Client: The site on this PqqD family protein from Hyphomicrobiales mixes greasy side chains, acidic groups and a strand's backbone. How can a 63-residue minibinder cover the hydrophobic parts while satisfying the polar ones?

The target sequence: MSENEVNLSCCLELASKVTLKAMGESEGGVLLKLDSGEMYTVNDTTVAFLETLDGKTTLSDAVGRLHGIFDVDREILESDLTSIAGELLDQKLIRIA

The starting binder: RRFVLEIYKLDYHQEEVDGEIVFTLYLNTPDGFVIVLDFTIDDGKFNAETILEAVVEALLEAR

Backbone model:
């Protein structure tokens, strides 16, 4: 499934040949697609999300982990993470494992 | 927005200068400003890690 459609039961991981470099605490990070040279920046919260993705953790599990860190309602966090996962999938920066 | 992804448009140029290949990256920032990174391909130092370190350094300096 390589489409925009993502749900809380999906397991996600960085796409093949995509590298993330964090810029330091609270500084966000850079993603590089090695095959095309395309570059993206992400903020610190998105780096934290990406660091939960190992192909075995569901989006729901990632919500639970980040909810313990961020002071935000769980429903809002679910919506936000589903949205950013969709953007990352659209750019082929992550994939459904 | 709490979670942010920004696309940096990348252009590149390659030219020979004094017998060396110089590879130039142009990173087009969302603010309309361009970051320029120059590399030589000499000694095999052109790789993903080196590019990412240079990009990170440039982004932090631009802040």

Consultant: It has to repay the loss of water with close packing and well-aligned hydrogen bonds. Every structure and binding outcome here is computed rather than measured. Each mutant is compared with the baseline, the best design so far.

Client: What does Y8T/L59Q do?

Consultant: Binder Tyr8 pairs its backbone with target Met39 and packs on Thr41, while binder Leu59 rests on target Met23. Predicted affinity decreases, and the starting design stays. No reliable pose emerges, so lost hydrophobic surface is only a guess at the cause.

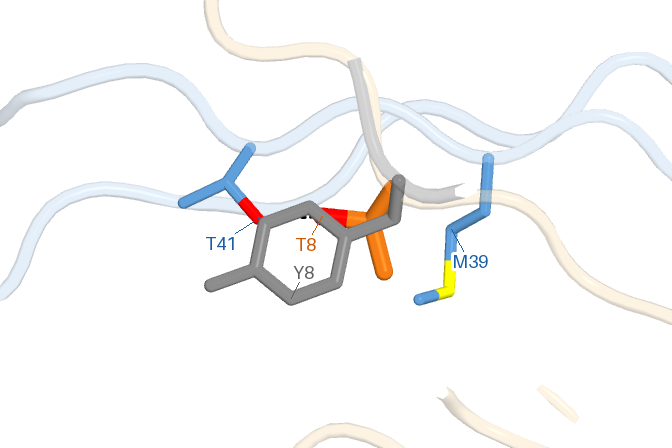
Y8T near target Met39 and Thr41, with the old side chain gray, the new one orange and target residues blue. These views use one predicted model apiece and draw its polar contacts as dashes; the discussion ignores those that don't recur across predictions.

Client: And L5H/V55M/R63Y?

Consultant: Binder Leu5 touches the target's Tyr40, Glu87, Leu88 and Leu93, Val55 meets its Val30 and Met39, and Arg63 forms a salt bridge with its Glu27. This is a predicted loss, so the baseline stands. The binder's placement is too uncertain to single out any edit.

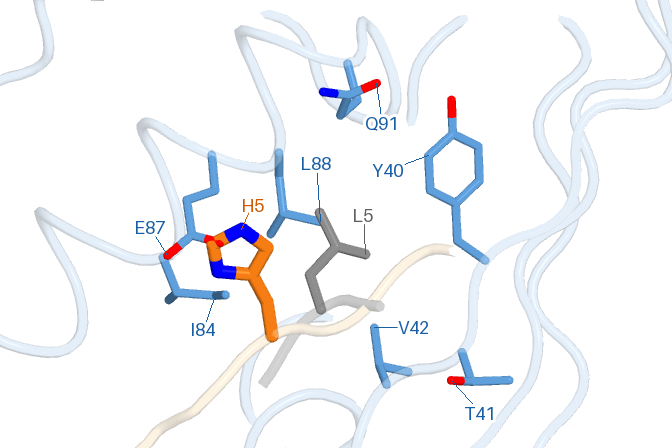
L5H laid onto the earlier pose, near target Tyr40, Ile84, Glu87 and Leu88.

Client: What about E6S/Y8R?

Consultant: Binder Glu6 hydrogen-bonds to target Thr41, and binder Tyr8 pairs with target Met39. Predicted affinity increases, making this the baseline. The strand slides along by two residues: Ser6 now bonds through its backbone to target Asn43 and Thr46, and Arg8 pairs with target Thr41. Binder Leu5 moves against target Thr45, Leu81 and Ile84, while binder Arg1 loses its salt bridge to target Glu87. The new alignment probably matters more than either side chain's own contacts.

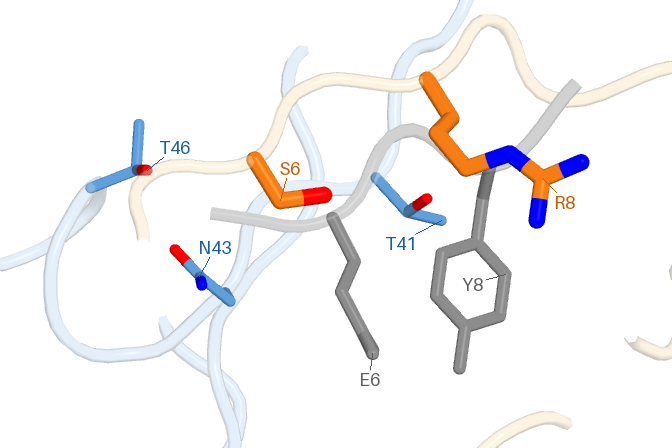
E6S/Y8R with the old binder laid onto the new pose, near target Thr41, Asn43 and Thr46.

Client: How does L5F/A48P/V56A fare?

Consultant: Binder Leu5 sits among the target's Thr45, Thr46, Asp80, Leu81 and Ile84. Ala48 touches the target's Leu34, and Val56 its Lys21 and Met23. The mutant is expected to enhance affinity, and all three edits carry forward. Phe5 additionally reaches target Leu66 and Leu77, Pro48 keeps its partner, and Ala56 retains only Met23. A ring filling the hydrophobic pocket more deeply is a plausible reason, though that edit is not isolated.

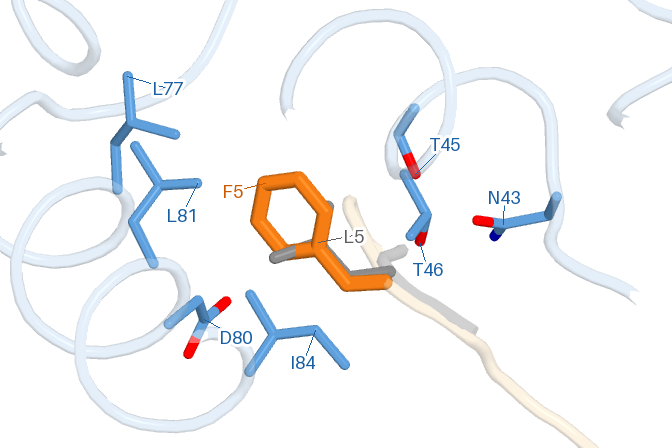
L5F among target Thr45, Thr46, Leu77, Leu81 and Ile84.

Client: Suppose we make V4H/I7V/V55A.

Consultant: Binder Val4 bonds through its backbone to target Asn43 and Thr45. Ile7 packs on the target's Tyr40, Val42 and Glu87, and Val55 on its Val30 and Met39. Predicted binding is weaker, so none is kept. His4 adds a hydrogen bond to target Asn43 and Val7 trades Glu87 for target Ile84 and Leu88, but Ala55 only grazes Met39. Thinner packing beneath the binder's helix may outweigh the new contacts.

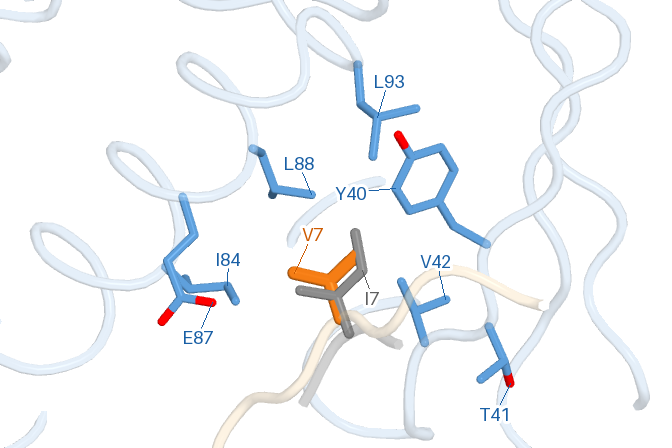
I7V beside target Tyr40, Val42, Ile84, Glu87 and Leu88.

Client: What happens with F3W/F5E/R8W?

Consultant: Binder Phe3 covers target Thr45, Phe70, Val72 and Leu77, binder Phe5 fills the pocket, and binder Arg8 pairs with target Thr41. The predicted loss is large, and the baseline holds. The strand slips back, with Glu5 pairing with target Thr41, Trp8 with Met39, and Trp3 landing on Thr46 and Ile84. Burying a carboxylate among leucines and beside target Asp80 would be costly, which may drive the shift.

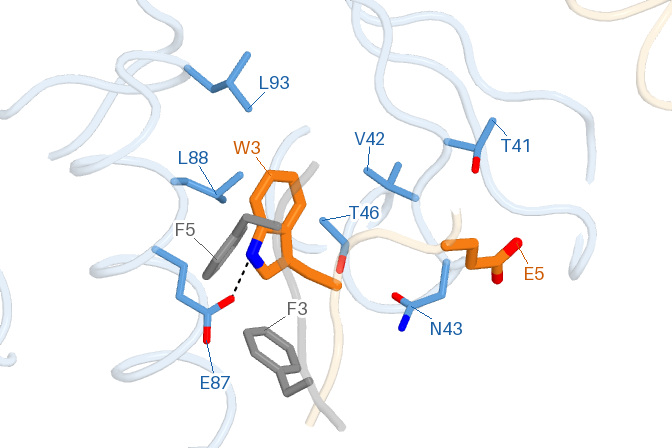
F3W/F5E with the old binder laid onto the new pose, near target Thr41, Asn43 and Thr46.

Client: And K9R/Y12L?

Consultant: Binder Lys9 lies on target Tyr40 and forms a salt bridge with Glu38. Binder Tyr12 hydrogen-bonds to the backbone of target Gly37 and packs on Met39. Predicted affinity decreases, and both edits are dropped. Arg9 keeps only Tyr40, and Leu12 has no lasting contact. Either lost polar bond could matter, and keeping a positive charge does not ensure a salt bridge.

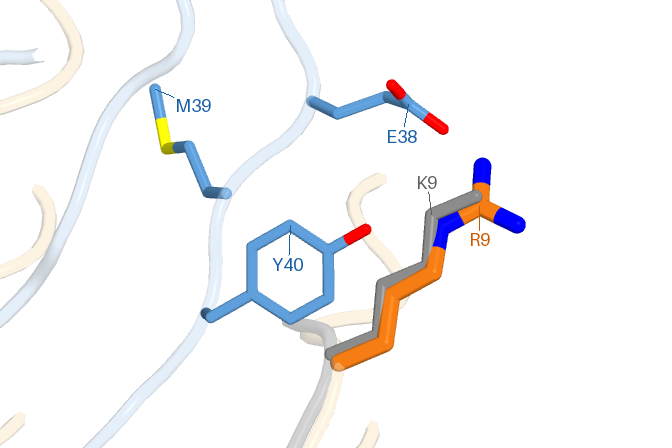
K9R beside target Glu38, Met39 and Tyr40.

Client: What of R8H/Y12D?

Consultant: Binder Arg8 pairs with target Thr41, and binder Tyr12 holds target Gly37 and Met39. The pair is predicted to be damaging and is set aside. His8 preserves the backbone pairing, whereas Asp12 merely brushes target Glu38. That points to position 12, where a short acid replaces the ring and approaches a like charge.

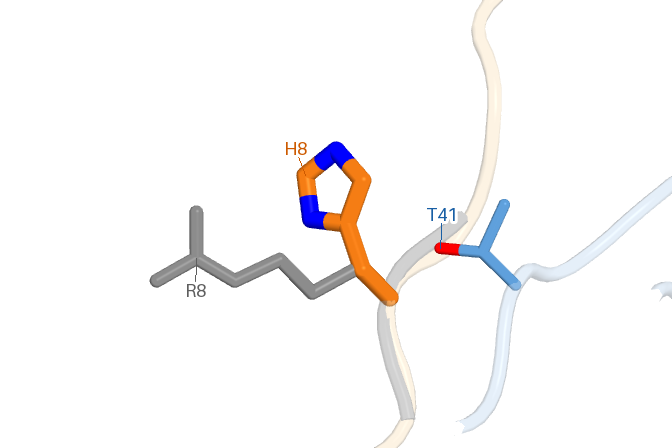
R8H beside target Thr41.

Client: How about L10I/F23A/L52Y/A56W?

Consultant: Binder Leu10 pairs with target Met39 and touches Thr41, while binder Phe23 skims Met39. Leu52 nestles among the target's Thr19, Lys21, Val30 and Leu32, and Ala56 meets its Met23. Predicted binding is much weaker, so nothing carries forward. Ile10 keeps its pairing and Ala23 loses touch. Tyr52 bonds to the target's Lys21 backbone but leaves Thr19, Trp56 swaps Met23 for Lys21, and binder Tyr12 loses its contacts. The bulky rings may disturb how the helix sits.

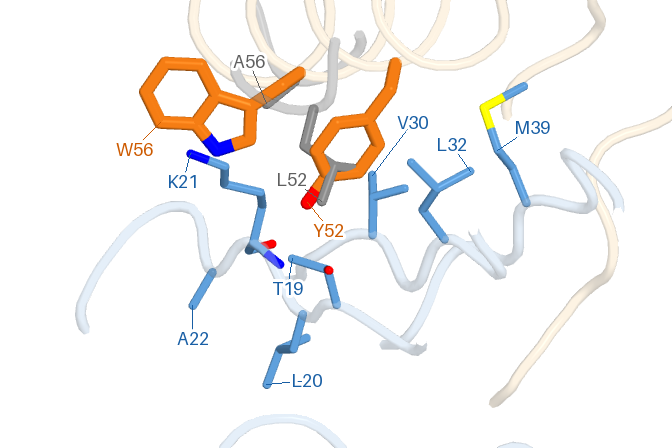
L52Y/A56W near target Thr19, Lys21, Val30 and Leu32.

Client: What does V4H/I7V/Q14A give?

Consultant: Binder Val4 bonds to target Asn43 and Thr45, binder Ile7 touches target Tyr40, Val42 and Glu87, and binder Gln14 has no stable contact. It gives a predicted gain and becomes the baseline. His4 again adds a bond to Asn43, Val7 adds target Ile84 and Leu88, and Ala14 stays clear of the target. The earlier mutant sharing V4H/I7V probably suffered from V55A, although Q14A could be helping indirectly here.

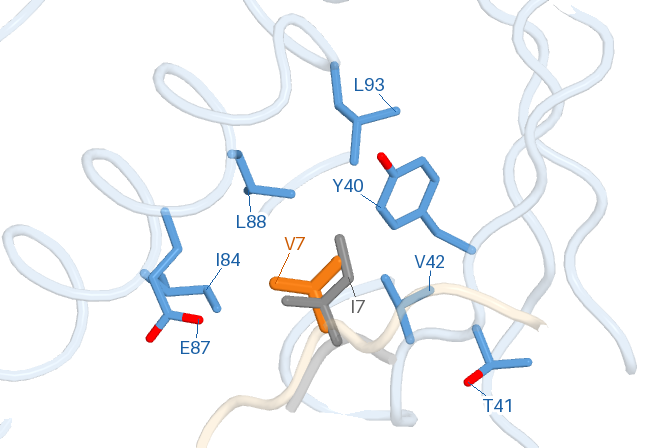
I7V among target Tyr40, Val42, Ile84, Glu87 and Leu88.

Client: And V7H/P48M/L52M?

Consultant: Binder Val7 sits in the target's groove between Tyr40 and Leu88. Pro48 touches the target's Leu34, and Leu52 the patch around its Val30. Predicted affinity decreases sharply, leaving the baseline unchanged. The pose shifts and His7 retains only Tyr40, while Met48 adds target Leu32 and Met52 keeps the same partners. A polar ring probably fits that hydrophobic groove poorly.

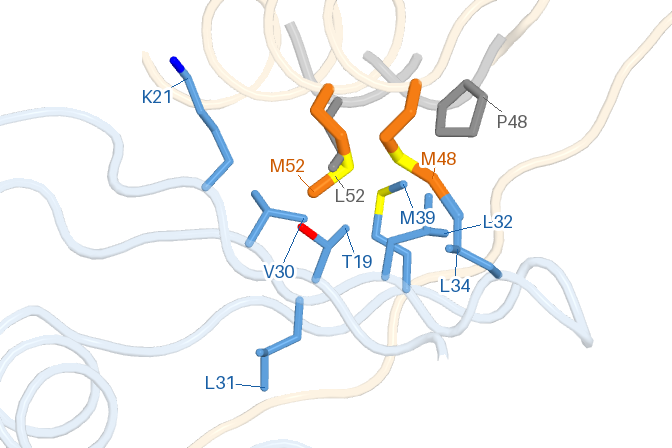
L52M/P48M near target Thr19, Lys21, Val30, Leu32 and Leu34.

Client: What comes of H4N/V7W/L10F?

Consultant: Binder His4 bonds to target Asn43 and Thr45, binder Val7 occupies the groove, and binder Leu10 pairs with target Met39. This is expected to reduce affinity greatly and is not adopted. Asn4 bonds to target Asn43 and Thr46, Trp7 touches only Tyr40, and Phe10 still meets Met39 but loses the backbone pairing. Together with His7, this suggests that rings at position 7 cannot settle into the groove.

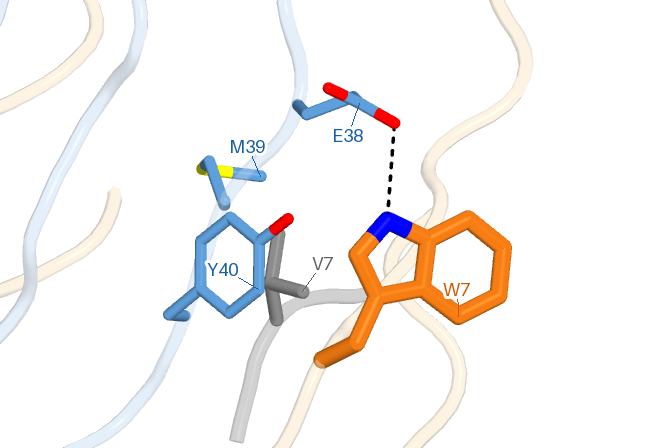
V7W with the old binder laid onto the new pose, near target Glu38, Met39 and Tyr40.

Client: How does K9P/D38H do?

Consultant: Binder Lys9 contacts target Glu38 and Tyr40, while binder Asp38 has no lasting partner. The result is a predicted loss, and the baseline remains. Pro9 keeps Tyr40 but cannot form the salt bridge, and His38 makes no stable contact. Both replacements of Lys9 give up that bridge, which suggests it is useful. Proline may also strain the strand.

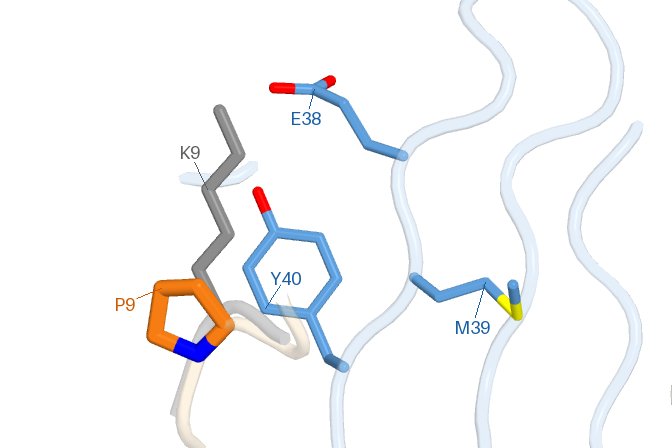
K9P beside target Glu38, Met39 and Tyr40.

Client: What about S6G/P30E/D31N/D42P?

Consultant: Binder Ser6 packs on target Asn43 and bonds through its backbone to Asn43 and Thr46. The other three residues have no persistent target contact. The set is predicted to be advantageous and joins the baseline. Gly6 keeps the backbone bonds without the packing, the other new residues stay off the interface, and binder Arg63 now packs on target Glu27. These contacts do not clearly explain the gain.

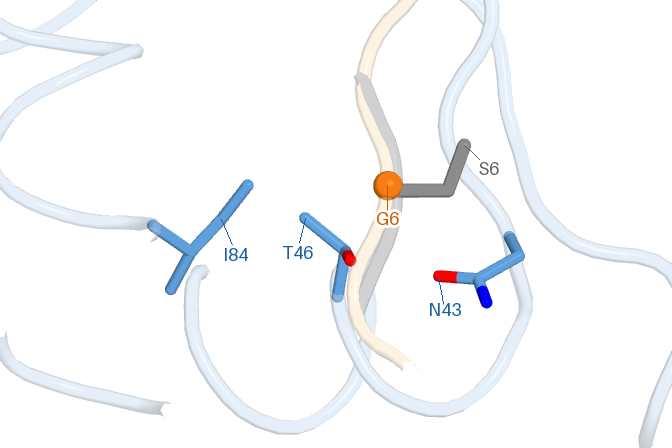
S6G near target Asn43, Thr46 and Ile84.

Client: And F3N/R8F/Y12H?

Consultant: Binder Phe3 rests on target Thr45, Phe70 and Val72. Arg8 pairs with the target's Thr41, and Tyr12 holds its Gly37 and Met39. Predicted affinity decreases, so these are left behind. Phe8 keeps the pairing and His12 keeps the bond to Gly37, but Asn3 loses its hold on the target. Uncovering that hydrophobic patch is the likeliest cost, despite a new bond from binder His4 to target Asp80.

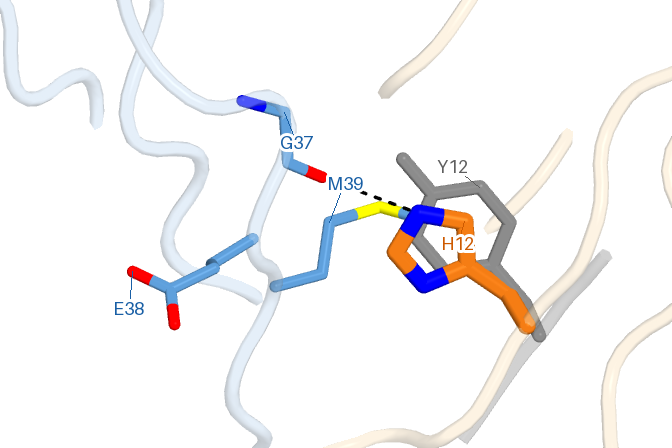
Y12H beside target Gly37, Glu38 and Met39.

Client: What does V34Q/F46L/R63Q do?

Consultant: Binder Val34 and Phe46 have no regular target contact, and binder Arg63 forms a salt bridge with target Glu27. Predicted binding is stronger, and this becomes the baseline. Gln63 hydrogen-bonds to Glu27, while Gln34 and Leu46 remain off the interface. A neutral partner seems sufficient there, but the contacts leave the source of the gain unclear.

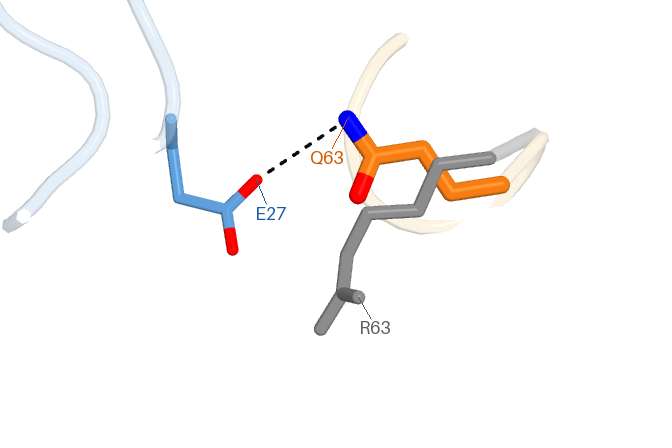
R63Q beside target Glu27.

Client: And G6S/N28R?

Consultant: Binder Gly6 makes backbone bonds to target Asn43 and Thr46, and binder Asn28 has no stable contact. The pair is predicted to be tolerated, with essentially no change, so the baseline stays. Ser6 regains packing on Asn43, and Arg28 finds no partner. Position 6 appears to work mainly through its backbone, with either small residue serving.

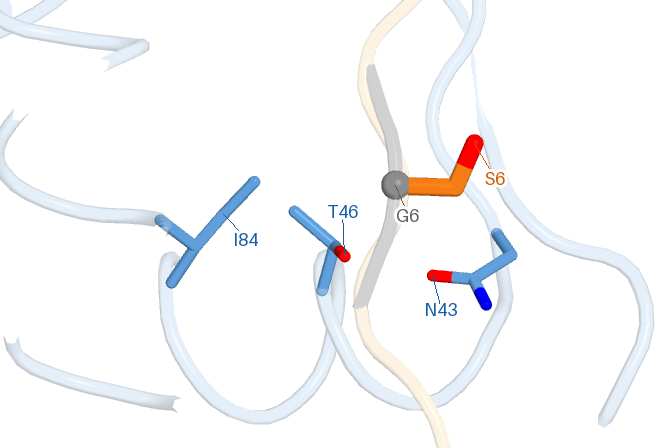
G6S near target Asn43, Thr46 and Ile84.

Client: Which design is best overall?

Consultant: The one combining E6S/Y8R, L5F/A48P/V56A, V4H/I7V/Q14A, S6G/P30E/D31N/D42P and V34Q/F46L/R63Q. Its predicted binding is far stronger than the starting design's, and its interface is modelled with confidence.

The final binder: RRFHFGVRKLDYHAEEVDGEIVFTLYLNTENGFQIVLDFTIPDGKLNPETILEAVAEALLEAQ

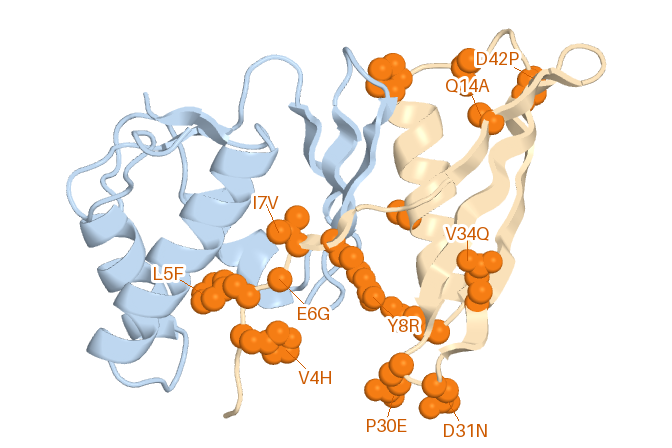
The final complex, with the target pale blue, the binder pale orange and side chains that differ from the start as orange spheres.

Client: So what does this target want from a binder?

Consultant: The predictions favor a strand whose backbone at positions 6, 8 and 10 pairs with target Asn43, Thr41 and Met39, with glycine or serine at 6. They favor phenylalanine at 3, against target Phe70 and Val72, and at 5, in the pocket lined by target Leu66, Leu77, Leu81 and Ile84. Position 7 suits a compact branched residue such as valine. Binder Lys9 complements target Glu38, and binder Tyr12 offers a ring and a hydrogen bond at target Gly37.

On the binder's helix, they favor modest aliphatic residues such as Leu52, Val55 and Ala56 over target Val30, Leu32, Met39 and Met23, with a hydrogen-bond donor at 63 for target Glu27. They argue against an acid at 5 or 12, a small polar residue at 3, rings at 7, bulky aromatics at 52 and 56, and trimming Val55. Because the edits come in groups, each of these preferences is an inference.